Side-chain swaps in a nanobody directed at a Flavobacteriales DUF6438 domain-containing protein

The target was a DUF6438 domain-containing protein from a Flavobacteriales bacterium, with the sequence: MNKLFLILFSILLSCGLTKKANTSEIEFIISLQRTACFGTCPIYKIEIFSDGSGIYTGTRFVENIGITKFSLSETQLNLILTKAEAIGFTSMKEEYSEPISDLPTTFIQIKDKRIRDYTGAPKTLKNLENLIDQLYQKAIKQ

The starting nanobody, numbered sequentially along its chain, was: DVQLVESGGGLVQPGGSLRLSCAASESIAGILSMAWYRQGPGEQRELVAVIYRGGITVYADSVKGRFTISRDNAKNMVYLLMSNLRPEDTAVYYCNRLLGRPWGQGTQVTVSS

Computed backbone of the complex, before any changes:
């Protein structure tokens, strides 16, 4: 009984250690989603992965309707992450919603932190959102 | 989560040098960017230096030309070489991936005569 239990325990430890030694996989890391307003606000979503690959989904009031693939360079991807770090993205509120506005809601997620940006967010958050827009727009023209 | 252990801090005179080390519990080869941060007395933690997976480095203006970040993926190590240290460099120094959690204990650097 003890010998059989030790053998089984050793096998499990070996499998676990081997899995820990394996390298990282491609994972989702950034999204930006612009939603409807009472007017003709662009409705789309940008999704970016750790290898720099990206998916744009245009829904309405946008130049490109449907799904478009794109790619960011490692430098461009890290520019987004470095700016997010510099503005304290992870320390921001999960929601900015002050009364009296007719603006569209934007959802921005970087790794585990997601923010619902309706109104009253810091200008630095808006600048980060705009940086993501600028980089995807540049990437789809290539 | 990757565990990160900072070391190499100490007491140094102005103009001196230190090399900080960050040991990772898992492979860092696939991590997009590794960084050093610092937190001075009564201050918020601030980004000091970043090194991308491809080797590009970025520095805070306050340390440009004095600090050098490097990474050794084979050893799972990140380093910060600090030269020409000033009293305002006094802080607890932390290593992490960009936007990463949790934080390690850090390593204290004190620049004082």
């Amino acid at each position: 009984m003890n010998k059989l239990f030790l053998i089984l325990f050793s096998i499990l430890l070996s499998c676990g250690l081997t899995k820990k030694a394996n390298t990282s996989e491609i994972e989702f890391i950034i999204s930006l989603q612009r939603t409807a307003c009472f007017g003709t606000c662009p409705i789309y979503k940008i999704e970016i992965f750790s290898d720099g690959s990206g998916i744009y989904t245009g829904t309405r009031f946008v130049e490109n309707i449907g799904i478009t693939k794109f790619s960011l360079s490692e430098t461009q991807l890290n520019l987004i992450l470095t700016k997010a770090e510099a503005i304290g993205f992870t320390s921001m509120k999960e929601e900015y919603s002050e009364p009296i506005s007719d603006l569209p809601t934007t959802f921005i997620q970087i790794k585990d932190k997601r923010i619902r940006d309706y109104t009253g967010a810091p200008k630095t958050l808006k600048n980060l959102e705009n940086l993501i827009d600028q980089l995807y727009q540049k990437a789809i023209k290539q | 989560d990757v565990q990160l252990v900072e070391s190499g801090g100490g007491l140094v005179q102005p103009g001196g040098s230190l090399r900080l080390s960050c040991a990772a519990s898992e492979s860092i080869a696939g991590i997009l960017s590794m960084a050093w941060y610092r937190q001075g007395p009564g201050e918020q933690r601030e980004l000091v230096a970043v090194i991308y997976r491809g080797g590009i480095t970025v520095y805070a203006d306050s340390v440009k030309g004095r600090f050098t970040i490097s990474r050794d993926n084979a050893k799972n190590m990140v380093y910060l070489l600090m030269s020409n240290l000033r009293p305002e460099d006094t802080a607890v120094y932390y290593c992490n991936r960009l936007l990463g959690r949790p934080w390690g204990q850090g390593t204290q650097v004190t620049v004082s005569s």

All structures and outcomes described here were predicted by computation, and none was measured.

The first variant, Y52R in CDR2, was expected to be a weaker binder than the starting design. Y52 had rested against N78 in a target helix, whereas with arginine the complex could not be modelled reliably. A long, charged side chain was probably a poor substitute at a site that relied on packing. The starting design remained the incumbent, the best design so far.

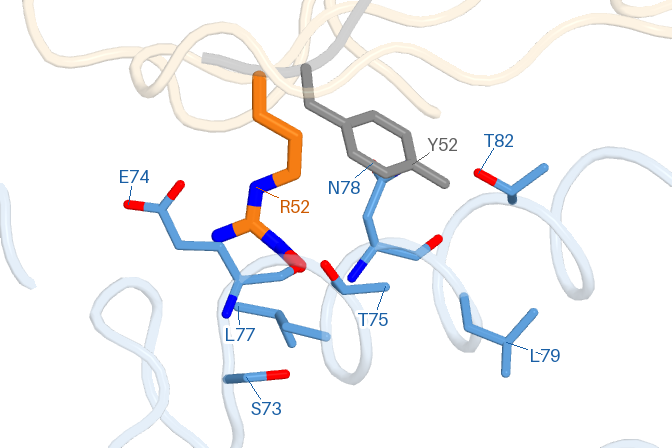
The Y52R site near target E74, T75 and N78, with the old side chain in gray, the new one in orange and target residues in blue. These views use one predicted model apiece and draw its polar contacts as dashes; only those that persist from model to model count as bonds in the text.

With L98D, in CDR3, the modelled interaction got weaker. L98 had laid its side chain against target L81 and hydrogen-bonded through its backbone to target K111. The variant had no dependable placement on the target. Aspartate retains the backbone groups, so the likelier problem was a carboxylate facing a hydrophobic residue.

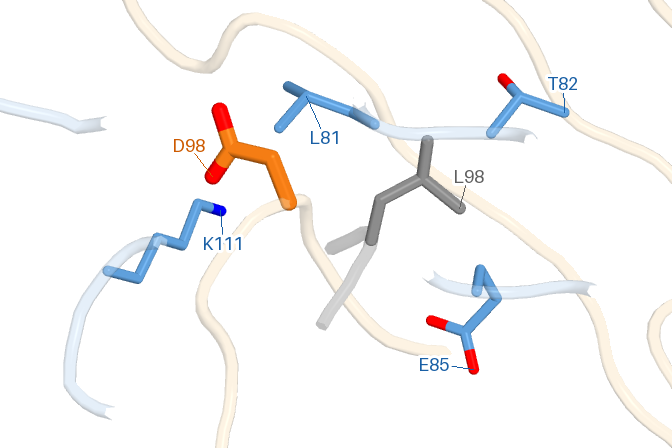
L98D overlaid on the earlier design's pose, with target L81, T82, E85 and K111.

The CDR1 swap S33Q was expected to hurt. S33 had formed a hydrogen bond with target N78, and the glutamine variant's position on the target was uncertain. Glutamine can also form hydrogen bonds, but its polar group lies much farther from the backbone, perhaps too far for this spacing.

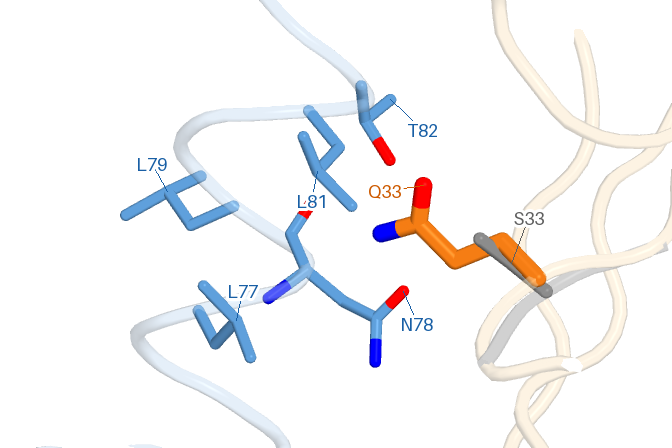
S33Q superimposed on the earlier design's pose, beside target L77, N78 and L81.

L99N, in CDR3, gave what was predicted to be a weaker binder. L99 had nestled among target L81, A84, E85 and T90, with a backbone hydrogen bond to E85. No trustworthy complex emerged with asparagine, whose polar amide would be expected to fill such a site less well than a hydrocarbon side chain.

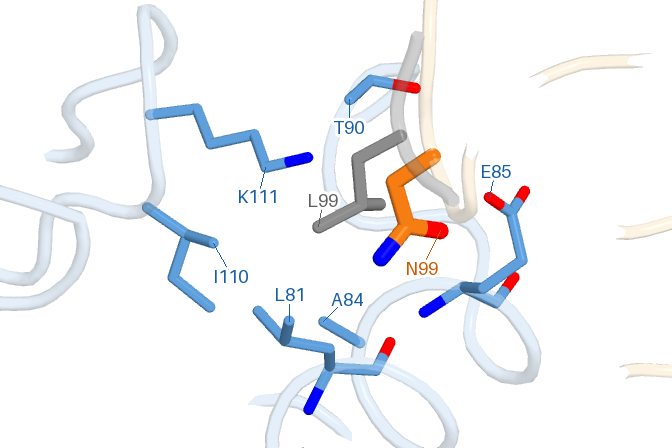
L99N placed on the earlier design's pose, among target L81, A84, E85 and T90.

The modelled interaction also weakened with S33A. Alanine removed the hydroxyl available for the hydrogen bond to target N78, and the binding mode became uncertain. Since both a longer polar residue and a small nonpolar one had fared worse, the position seemed to need short reach and polarity together.

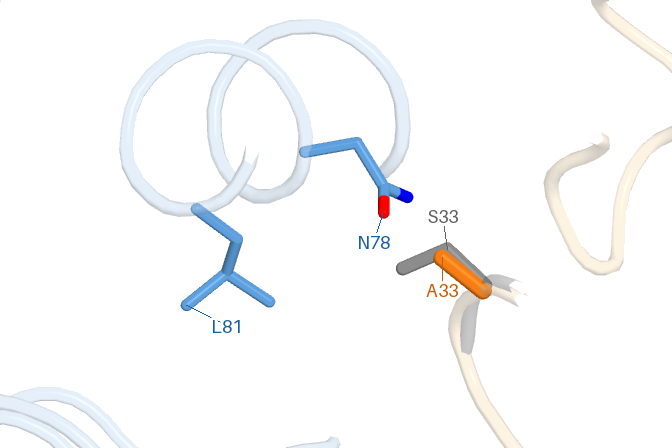
S33A shown on the earlier design's pose, with target N78 and L81.

L32N, in CDR1, was expected to weaken binding. The leucine had made a hydrophobic contact with target L77, and the asparagine variant could not be placed with confidence. The two residues are similar in size, which suggested that the loss of nonpolar surface was to blame.

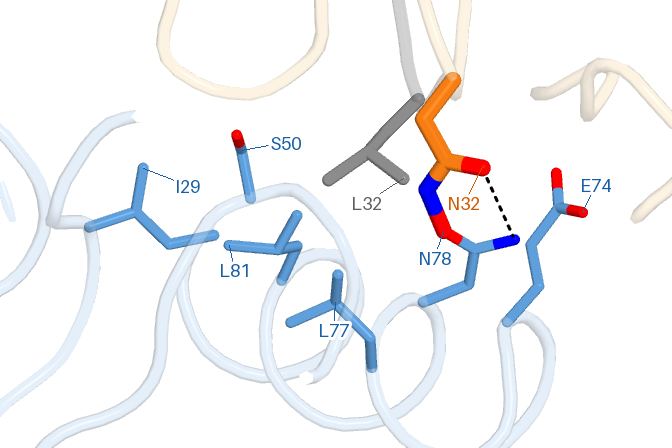
The L32N site, with target E74, L77, N78 and L81.

R101E, in CDR3, was expected to help. R101 had only grazed target T90, and E101 made no consistent contact with the target, so the contacts did not explain the gain. Reversing the charge may have suited the wider electrostatic surroundings or the loop's conformation, but this was conjecture. The R101E variant became the incumbent.

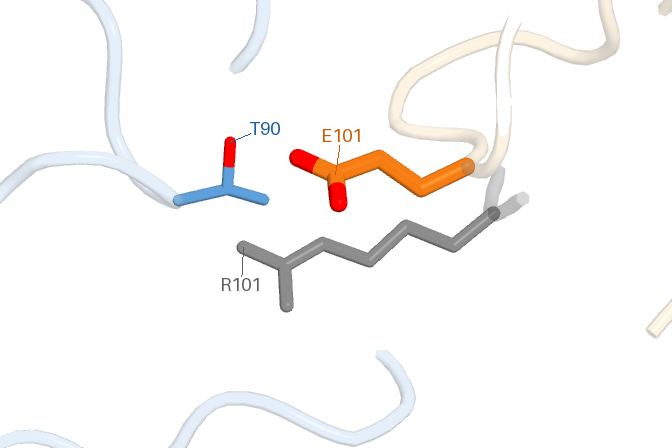
The R101E site beside target T90.

Added to that incumbent, the CDR2 swap R53K made the modelled interaction much weaker. R53 had donated a hydrogen bond to the backbone of target S50, in a loop, and with lysine no reliable arrangement of the two proteins was found. The positive charge was unchanged, which pointed to arginine's greater reach and its flat, hydrogen-bonding guanidinium group as the features that mattered.

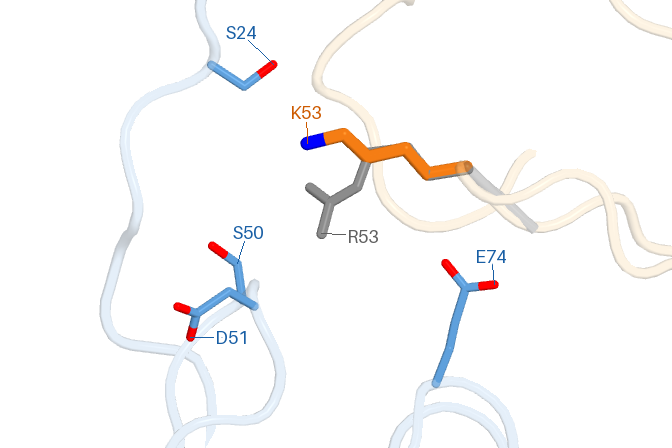
R53K overlaid on the earlier design's pose, with target S50, D51 and E74.

The next variant, Y52V, was expected to be a much stronger binder. In the incumbent, Y52 lay against target E74 and N78, and the smaller valine kept both contacts. The gains appeared in CDR1, where binder L32 acquired a backbone hydrogen bond to target E27 and new packing against target F28 and E74. Removing the bulky ring may have let the nanobody settle more closely onto the target. A preference for a compact residue here would also fit the earlier result with arginine. Y52V was carried forward alongside R101E.

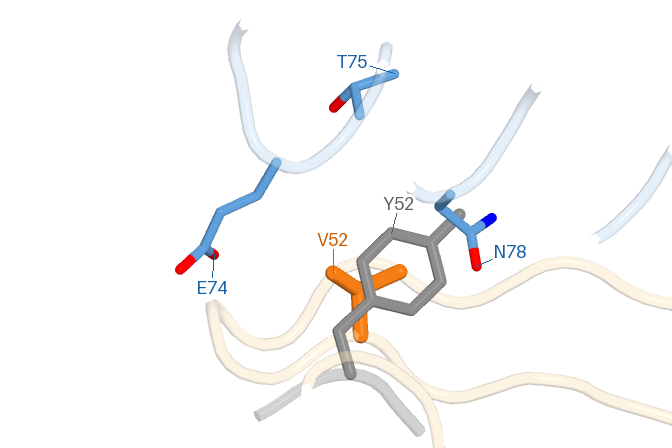
The Y52V site, facing target E74, T75 and N78.

L32W was expected to hurt severely. By this stage L32 was in contact with target F28, E74 and L77 while its backbone bonded to target E27, and the tryptophan variant yielded no credible docked structure. The large indole ring probably could not be accommodated between the target's loop and helix.

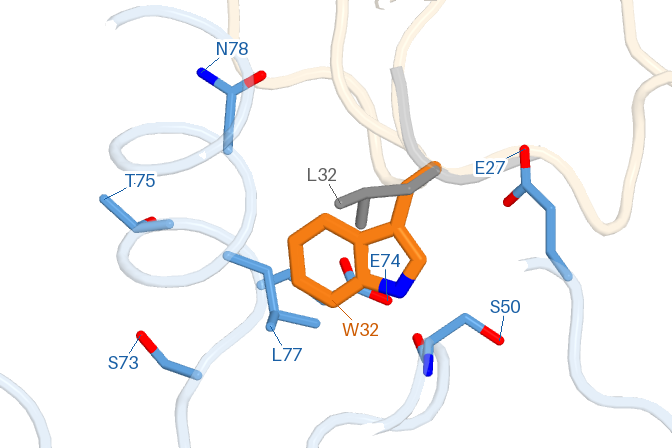
L32W superimposed on the earlier design's pose, with target E27, S50, E74 and L77.

R53K, now made in the R101E/Y52V background, again produced a far weaker predicted binder. Here R53 both leaned on target E74 and formed a salt bridge with it, whereas K53 made only marginal contact with that residue. Binder L32 also lost its hydrogen bond to target E27 and its contact with target F28. The arginine therefore appeared to help hold the neighbouring CDR1 in place, in a way that positive charge alone could not.

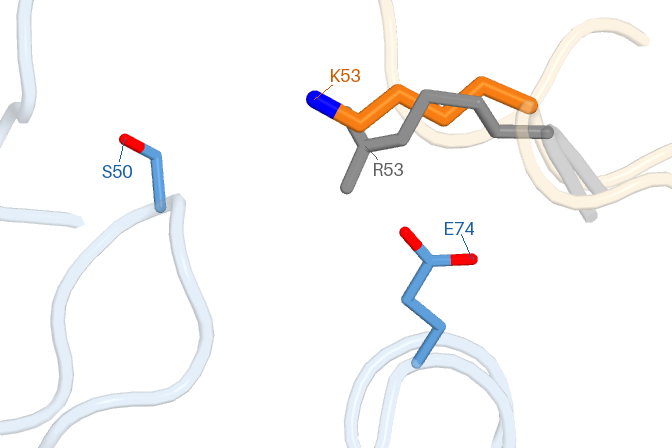
The R53K site, with target S50 and E74.

With V50I, in the binder's CDR2, the modelled interaction got stronger. V50 had just reached target N78, and I50 brushed both N78 and T82. Isoleucine keeps valine's branched shape and adds a carbon, so it may have filled a little spare room beside the helix, although such light contacts offered only a partial explanation. R101E/Y52V/V50I became the incumbent.

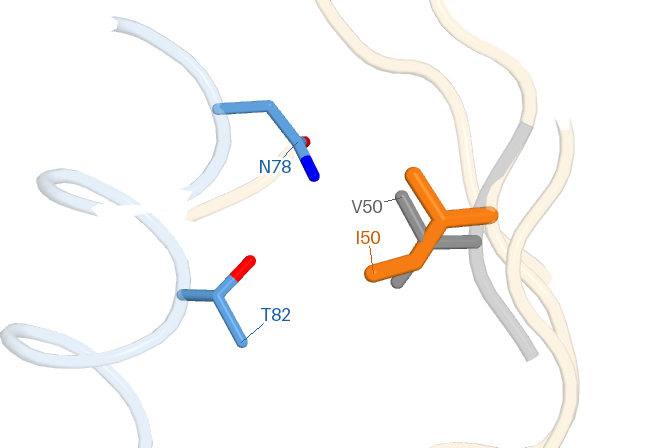
The V50I site next to target N78 and T82.

L32I was expected to be a weaker binder than this incumbent. The isoleucine stayed on target L77 and reached L81, but gave up leucine's contacts with target F28 and E74 and the backbone hydrogen bond to E27. Elsewhere, the backbone hydrogen bond from binder G54 to target E74 disappeared, as did the salt bridge between binder R97 and target E27. As the two residues are isomers, the cause was probably shape, with branching closer to the backbone altering how the loop sat.

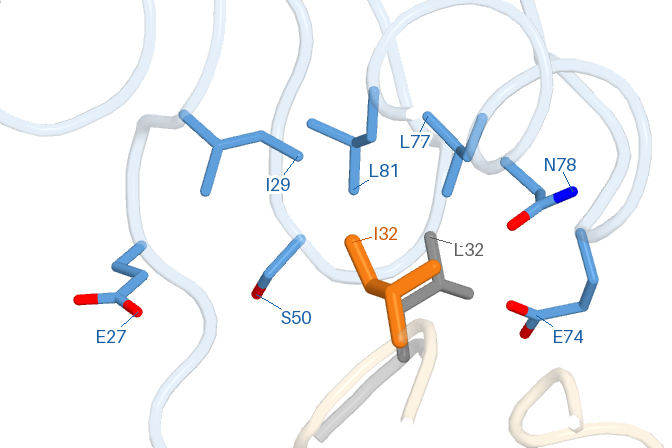
The L32I site, with target E27, E74, L77 and L81.

L32F weakened the modelled interaction greatly. The phenyl ring lay along the target helix, touching E74, L77, N78 and L81, but the links to target E27 and F28 were gone. Binder R53 lost both its packing and its salt bridge with target E74, and binder L98 lost its backbone hydrogen bond to target K111. Broader contact at this position thus seemed to come at the price of displacing other parts of the interface, in keeping with the result for tryptophan.

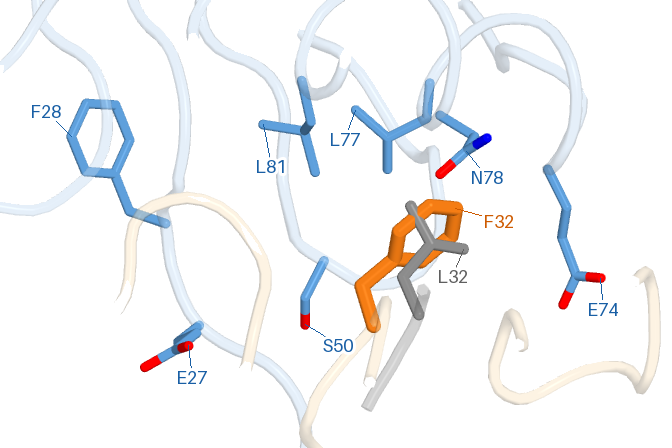
The L32F site, with target E27, F28, E74, L77, N78 and L81.

S33G was expected to hurt badly. Glycine left no side chain to hydrogen-bond with target N78, and the prediction did not settle on a convincing complex. Added backbone flexibility may have compounded the loss. Like the glutamine and alanine variants, this one suggested that a short polar side chain was needed here.

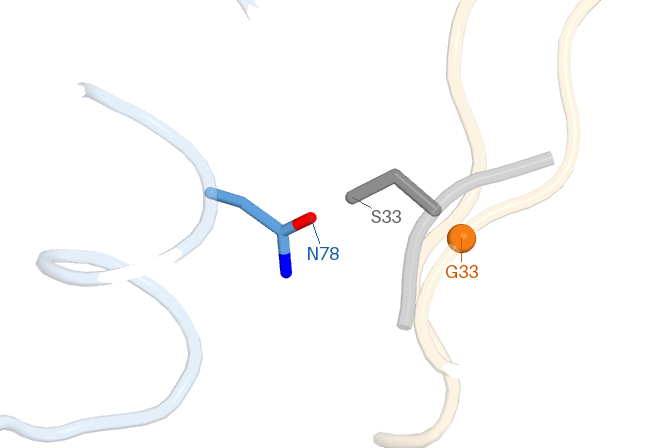
The S33G site beside target N78.

The best design overall was V50I/Y52V/R101E, which had a confidently modelled interface and was expected to be a much stronger binder than the starting nanobody. Its sequence was: DVQLVESGGGLVQPGGSLRLSCAASESIAGILSMAWYRQGPGEQRELVAIIVRGGITVYADSVKGRFTISRDNAKNMVYLLMSNLRPEDTAVYYCNRLLGEPWGQGTQVTVSS

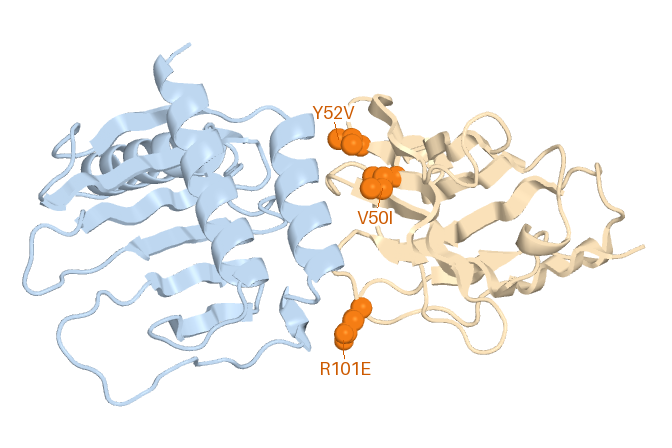
The whole final complex, with the target in pale blue, the binder in pale orange and the side chains that differ from the start as orange spheres.

Taken together, the predictions favored a binder that covered the target's helical surface from E74 to E85 and also reached the loop residues E27, F28, S50 and K111. On the binder, they favored leucine at position 32 against target F28, E74 and L77, serine at 33 bonded to target N78, and arginine at 53 engaging target E74 and the S50 backbone. Position 52 did best with compact, nonpolar valine against target E74 and N78. The leucines at 98 and 99 supplied hydrophobic cover around target L81, with backbone hydrogen bonds to target K111 and E85, respectively. Isoleucine was preferred to valine at binder position 50, and glutamate to arginine at 101, though neither made firm contact. Binder I31 and R97 met target E27, Y37 met target E85 and G54 met target E74, but these positions were never varied.

The predictions disfavored the polar or charged replacements tried at binder positions 32, 98 and 99, long or bulky side chains at 52, aromatic rings at 32, and lengthening or removing the polar side chain at 33. Even the conservative swaps L32I and R53K were expected to hurt, which suggested that this target called for the exact side-chain shape as well as suitable chemistry.